Researcher: The target is the MD-2-related lipid-recognition domain-containing protein from Schizophora.

Target sequence: MRGFFVYYLKILWAFLVINESIASVTKLSPENVYKKILSLRSLPFEDCGSLYNVNYLNIESCSKVPCSMTRNSTVKVTVLFDDNGNGVSFLKHEVRWVFTYLKTKAAISPDPCDGDHNCILNVNESKSYWANIYVNPTLPVMRGSMLWEAKDENNKNLICFEVPVVITE

Starting minibinder, the first template: QQQIQQLQQQLAQAKAKLVKAMKKALRDLSEFEEIQRKAGGKNSPKIQAKINKALRKMGKSRKEVMKFASEYNKIAQQLAQAQQ

This is the structural model for those sequences.
Amino acid sequence: MRGFFVYYLKILWAFLVINESIASVTKLSPENVYKKILSLRSLPFEDCGSLYNVNYLNIESCSKVPCSMTRNSTVKVTVLFDDNGNGVSFLKHEVRWVFTYLKTKAAISPDPCDGDHNCILNVNESKSYWANIYVNPTLPVMRGSMLWEAKDENNKNLICFEVPVVITE
Amino acid sequence: QQQIQQLQQQLAQAKAKLVKAMKKALRDLSEFEEIQRKAGGKNSPKIQAKINKALRKMGKSRKEVMKFASEYNKIAQQLAQAQQ
């Protein structure tokens, strides 16, 4: 019951923001109205040149950036995106931990394209995928970022986003 | 002109429909988030079916939001023209 009450309050807050947005605009972009709803719930991230539209990011146990990433743990990442009608035969995920002096590959499982055909794309579909990211205990305990790239067969970044993180013990 | 008052009433009705659709879209997103949270790292056929159903609901409420936003825009444009 208390979880329901908190859920209801979050909906009321979103409703007030939504009404204020409508009142302040004389012409609405239908797509941007919907994307506003997604942005109210999304973790903030920096888009680094995605050809797709990345609309929503959730990282397990992270409500604000920088995300605390405990060594030797596994963290679930969930992404919602639009493929913009660009059909591709292949996507390759390259996820990295980025620090001042080190850029190193992150281990993810499963590969979002491996057993889920979201990456072999039908035109004009909204997509969702998730992956677990392993926080290797050899990573430095410091502030950095998680760089998430998904590239097509021509090495173009269809998805590119970066999130501030702090590696903790 | 009485046209302006009629358009103002229509705009209020279109806004109410749009707000209702936006609330539905938010609830569908929250439901998707809860299914993902409860599933954790599991990837069974039952869990995939629940996720796919939630994504279909989100697709439907997205279309409704876009439809009613477009209807709101039409009436707002008509009202702006009538007020010139």

Modeller: Structures and binding outcomes here are all computed; no laboratory affinity measurement backs them.

Researcher: Take Leu29Phe/Phe32Met, both in helix 1 of the binder. Leu29 sits against the target's Leu38, Arg41 and Tyr56, and Phe32 against its Thr78 and Leu80. What happens?

Modeller: The mutant is expected to be a far weaker binder, so the template stays. The model can't place the mutant reliably, so its contacts can't explain the drop.

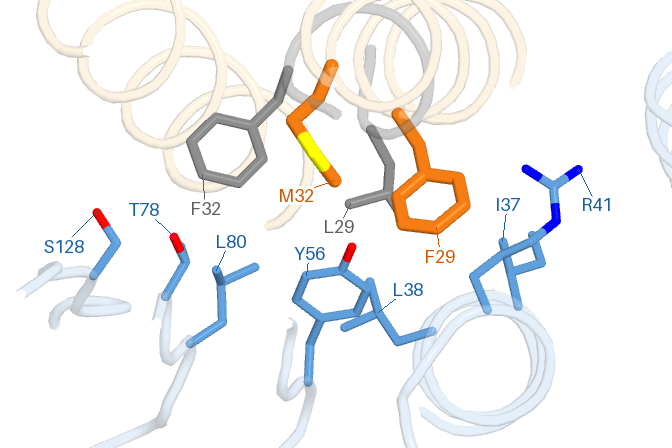
Leu29Phe/Phe32Met, with the old side chains in gray, the new ones in orange and target residues including Leu38, Arg41, Tyr56 and Thr78 in blue. Throughout, dashed lines are the polar contacts of just the one model drawn; the description keeps to bonds found in a majority of the models.

Researcher: Next is Glu33Leu/Met58Leu. In helix 1, Glu33 forms a salt bridge with the target's Arg41 and a hydrogen bond with its Tyr56. Met58, in helix 2, only brushes the target's Tyr34 and Leu80.

Modeller: This one ranks far worse, and the template is unchanged. Again there is no dependable pose. A likely factor is that leucine has no charge to offer Arg41, though the two substitutions can't be separated.

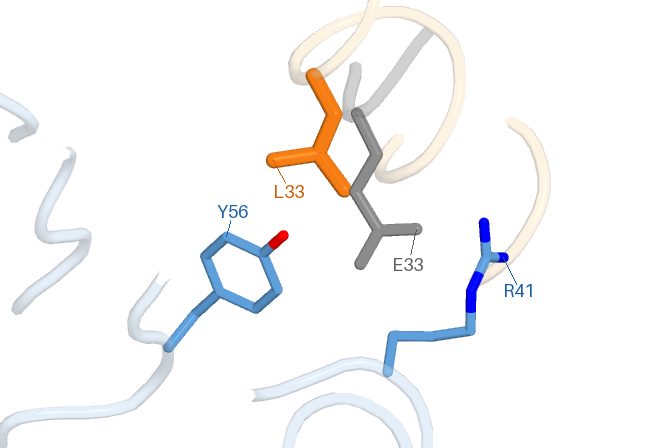
Glu33Leu beside the target's Arg41 and Tyr56.

Researcher: What about Leu29Val/Ser30Gly? Leu29 still covers the target's Leu38, Arg41 and Tyr56, while its neighbour Ser30 grazes Arg41.

Modeller: The pair is predicted to weaken binding, and the template stands. Val29 keeps only Arg41, and Gly30 still just grazes it. Valine is shorter than leucine, which may be why Leu38 and Tyr56 are lost. Binder residue Leu26 picks up the target's Leu40, without rescuing the ranking.

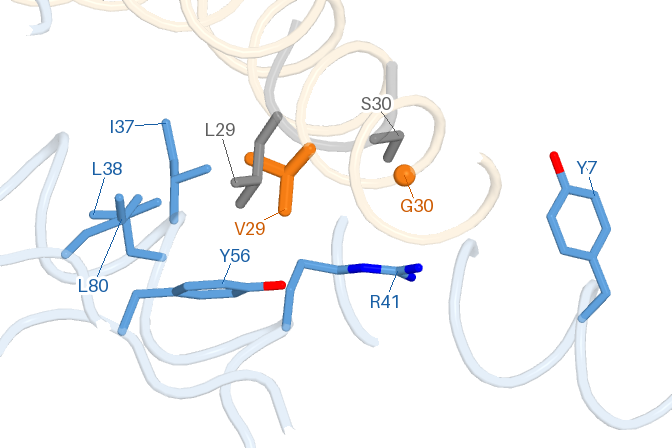
Leu29Val/Ser30Gly near the target's Leu38, Arg41 and Tyr56.

Researcher: Now helix 2, with Arg62Phe/Ser70Ile. Arg62 forms salt bridges with the target's Glu31 and Asp82 and lies against Tyr34. Ser70 has slight contact with the target's Pro30.

Modeller: Expect a far weaker binder; the template is kept. The pose is too uncertain to read, but phenylalanine cannot pair with two acidic residues, which probably hurts.

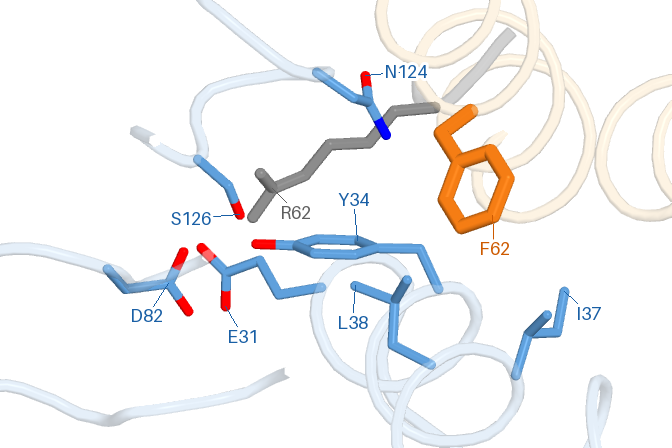
Arg62Phe among target residues including Glu31, Tyr34 and Asp82.

Researcher: Glu33Gln/Tyr72Asn is gentler at position 33, swapping acid for amide. Tyr72, in helix 2, rests on the target's Ile22 and Leu28.

Modeller: The mutant ranks worse, so the template remains. Gln33 keeps the hydrogen bond to Tyr56 but loses the salt bridge to Arg41, as expected for a neutral side chain. Asn72 merely skims the target's Thr26. Either change could contribute.

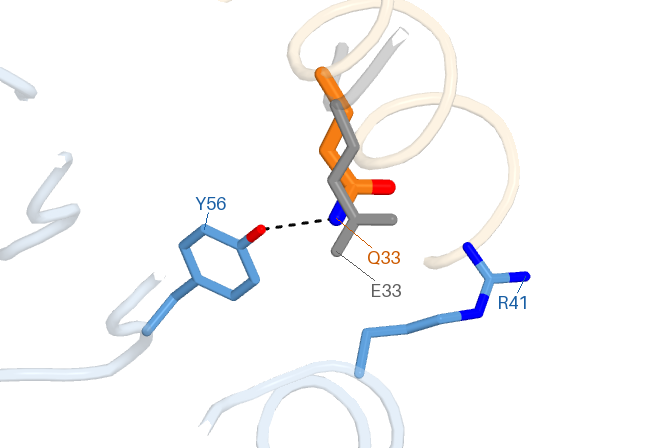
Glu33Gln beside the target's Arg41 and Tyr56.

Researcher: Consider Val19Glu/Arg62Lys/Asn73Gln. Val19, in helix 1, touches the target's Phe15. Arg62 has the acidic partners already described. Asn73, in helix 2, touches the target's Lys27 and Leu28 and hydrogen-bonds to the backbone of Leu28.

Modeller: This mutant is predicted to strengthen binding and becomes the new template. Glu19 now lies against Ile22. Lys62 keeps Tyr34 and the salt bridge to Asp82, though not the one to Glu31. Gln73 hydrogen-bonds to the backbone of both Val25 and Leu28 and reaches Pro30. Glutamine's extra length may help there, but no single substitution can claim the gain.

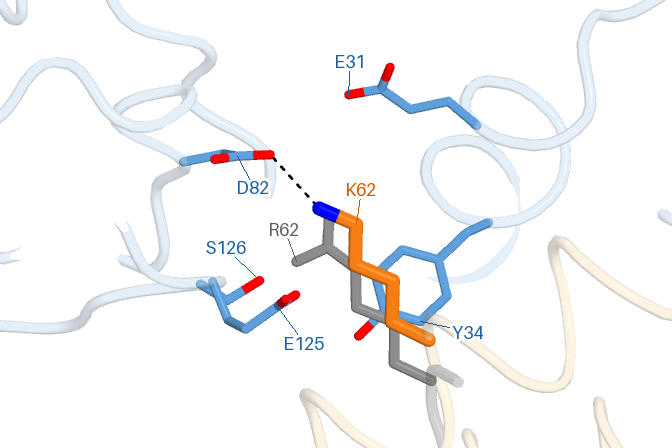
Arg62Lys near the target's Glu31, Tyr34, Asp82 and Glu125.

Researcher: On that template, try Leu18Asp/Glu19Asn/Leu29Gly, all in helix 1. Leu18 contacts the target's Ile22 and Val25, Glu19 contacts Ile22, and Leu29 holds its usual three residues.

Modeller: It ranks far worse, leaving the template in place. No trustworthy pose emerges. Aspartate would set a charge against the greasy Ile22 and Val25, a plausible part of the problem.

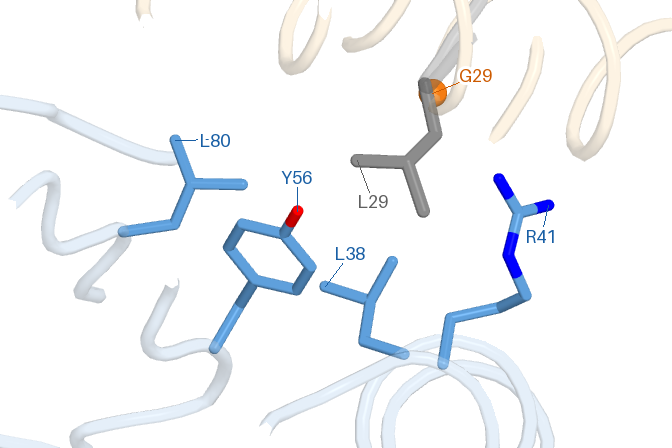
Leu29Gly, laid onto the earlier design's pose, near the target's Leu38, Arg41, Tyr56 and Leu80.

Researcher: How about Met22Leu/Gly41Val/Val65Tyr? Met22, in helix 1, meets the target's Ile18, Ser21, Ile22 and Ile37. Gly41, in the loop, lightly touches Trp130 and Asn132. Val65, in helix 2, meets Tyr34 and Ile37.

Modeller: A far weaker binder is expected, and the template holds. Leu22 retains only Ile18. Val41 shifts to the target's Thr74 and Val75, and Tyr65 covers Pro30, Val33 and Tyr34 but loses Ile37. The larger tyrosine may disturb the packing nearby, though the three effects can't be untangled.

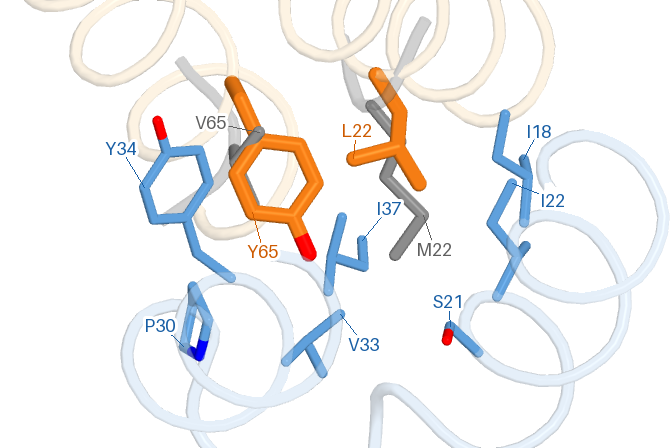
Met22Leu/Val65Tyr among target residues including Ile18, Ile22, Tyr34 and Ile37.

Researcher: Then Glu19Arg/Leu29Val/Phe32Tyr. Glu19 touches the target's Ile22, Leu29 touches Leu38, Arg41 and Tyr56, and Phe32 touches Thr78, Leu80 and Ser128.

Modeller: Binding is predicted to weaken greatly; the template survives. Arg19 still meets Ile22, and Tyr32 gains a hydrogen bond to Ser128. Val29 loses Tyr56, again consistent with its shorter side chain. Elsewhere, the binder's Gln36 loses its backbone hydrogen bond to the target's Lys76. These changes look modest for so large a drop.

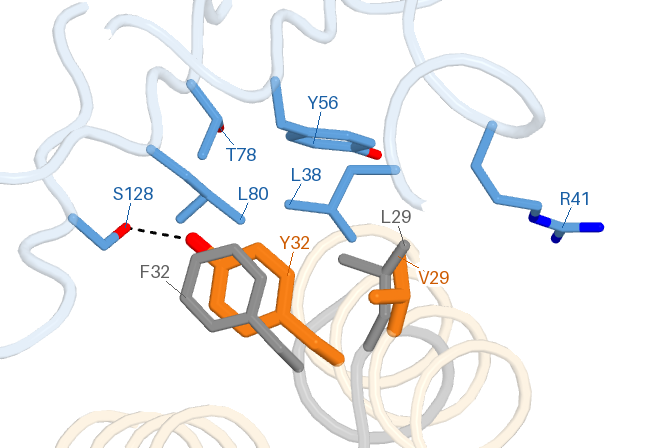
Phe32Tyr/Leu29Val near target residues including Arg41, Tyr56, Thr78 and Ser128.

Researcher: Leu26Ala/Lys63Phe/Gln73Leu touches both helices. Leu26 nestles against the target's Ala14, Val17, Ile18 and Ile37. Lys63 has no steady target contact. Gln73 makes the backbone hydrogen bonds to Val25 and Leu28.

Modeller: The mutant ranks far worse, so the template stays. Ala26 only grazes Ile37 and Arg41, Phe63 still finds no steady partner, and Leu73 trades its hydrogen bonds for contact with Val25, Leu28 and Ser29. Alanine is probably too small to fill leucine's place, but the other changes may matter too.

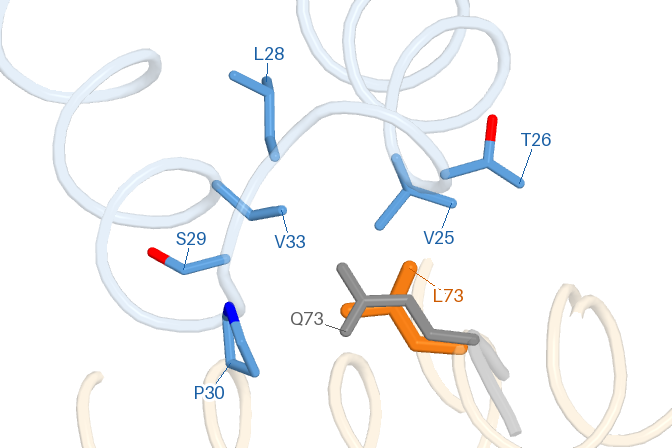
Gln73Leu near target residues including Val25, Leu28, Ser29 and Pro30.

Researcher: Met66Tyr/Ala76Gln sits in helix 2. Met66 lies on the target's Pro30 and Glu31, while Ala76 just reaches Thr26.

Modeller: This is expected to be a weaker binder, and the template is retained. Locally the contacts grow: Tyr66 adds Tyr34, and Gln76 settles on Thr26. But the binder's Leu26 loses Ala14 and Val17, and Gln36 loses packing against Lys76. Why these distant contacts slip isn't clear.

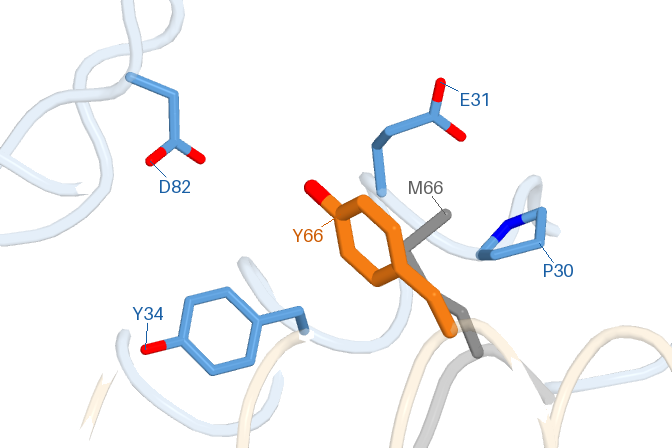
Met66Tyr near the target's Pro30, Glu31, Tyr34 and Asp82.

Researcher: Would methionine serve in helix 1? Leu18Met/Leu29Met replaces the leucine on Ile22 and Val25 and the one on Leu38, Arg41 and Tyr56.

Modeller: The prediction is much weaker binding, with no change of template. Met29 keeps all three neighbours, whereas Met18 only skims Ile22 and Val25. That hints at trouble around position 18, but doesn't isolate it.

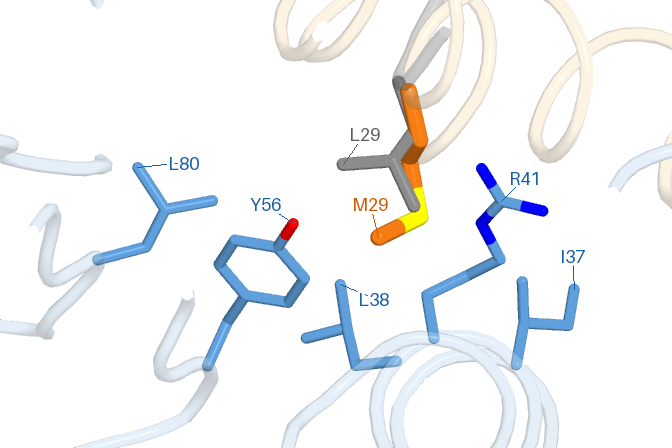
Leu29Met near target residues including Leu38, Arg41, Tyr56 and Leu80.

Researcher: Phenylalanine returns at position 29 in Lys23Gln/Leu29Phe. Lys23, in helix 1, touches the target's Ile18; Leu29's contacts are as before.

Modeller: It ranks worse, and the template stands. Gln23 still touches Ile18, and Phe29 keeps its three neighbours and adds Leu80. However, the binder's Phe32 loses Thr78 and Leu80, and Ser30 loses its hydrogen bond to Arg41. The bulkier ring may be crowding Phe32.

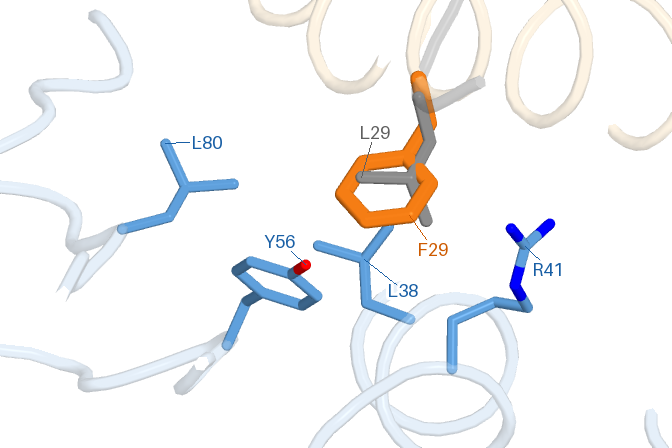
Leu29Phe near the target's Leu38, Arg41, Tyr56 and Leu80.

Researcher: Gly41Asn/Gly59Asp puts side chains where there are none. Gly41 lightly touches the target's Trp130 and Asn132; Gly59, in helix 2, has no steady contact.

Modeller: Binding is predicted to strengthen, so this mutant becomes the template. Asn41 hydrogen-bonds to Asn132. Asp59 hydrogen-bonds to Ser126 and to the backbone of Glu125 and Ser126, despite lying close to Glu125's like charge. Polar side chains offer hydrogen bonds that glycine's cannot, a likely benefit, though the two substitutions share the credit.

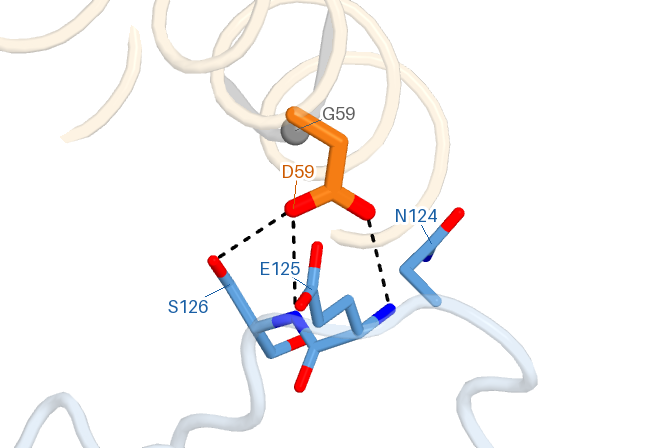
Gly59Asp near the target's Asn124, Glu125 and Ser126.

Researcher: And Leu18Met/Ser70Ile/Ala76Arg? Leu18 touches the target's Ile22 and Val25, Ser70 grazes Pro30, and Ala76 grazes Thr26.

Modeller: The mutant ranks worse; the template is unchanged. Ile70 now covers Pro30, and Arg76 hydrogen-bonds to the backbone of Thr26. Met18, though, only brushes Thr26, and the binder's Lys15, Glu19 and Met22 each lose an isoleucine contact. Losses along helix 1 may outweigh the gains in helix 2.

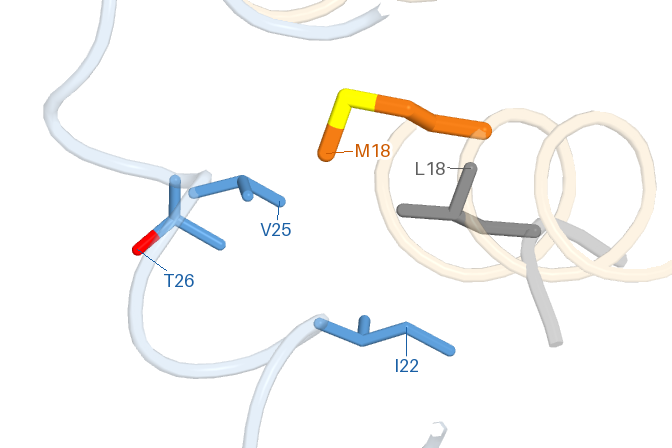
Leu18Met near the target's Ile22, Val25 and Thr26.

Researcher: Which design is best overall?

Modeller: The template carrying Val19Glu, Gly41Asn, Gly59Asp, Arg62Lys and Asn73Gln. It is expected to be a far stronger binder than the starting design.

Final sequence: QQQIQQLQQQLAQAKAKLEKAMKKALRDLSEFEEIQRKAGNKNSPKIQAKINKALRKMDKSKKEVMKFASEYQKIAQQLAQAQQ

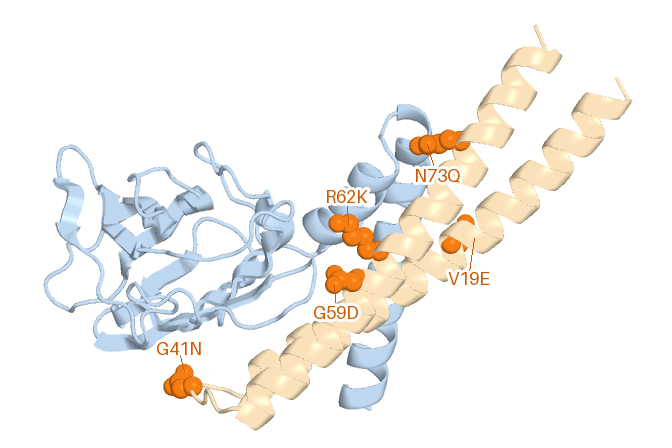
The whole final complex, with the target in pale blue, the binder in pale orange and the side chains that differ from the start as orange spheres.

Researcher: So what does this target want from a binder?

Modeller: The predictions favor a greasy face on helix 1. Leu18, Met22 and Leu26 meet the target's Ile18, Ile22, Val25 and Ile37, and Leu29 and Phe32 continue toward Leu38, Tyr56 and Thr78. Keep leucine at 29: valine, glycine, methionine and phenylalanine all rank worse there, though always with other substitutions. Methionine and aspartate at 18 fare no better, with the same caveat.

Charge should match. An acid at 33 suits Arg41, and both neutral replacements sit in weaker mutants. A base at 62 suits Glu31 and Asp82; lysine appears in a stronger mutant, phenylalanine in a much weaker one.

At the edges, polar side chains look useful: Asn41 for Asn132, Asp59 for the stretch around Ser126, and Gln73 for the backbone of Val25 and Leu28. Avoid trimming or polarizing the greasy face, and don't count on added bulk: Tyr65, Tyr66 and Phe29 all gain contacts in mutants that rank worse. Since most substitutions come in groups, these are leanings, not rules.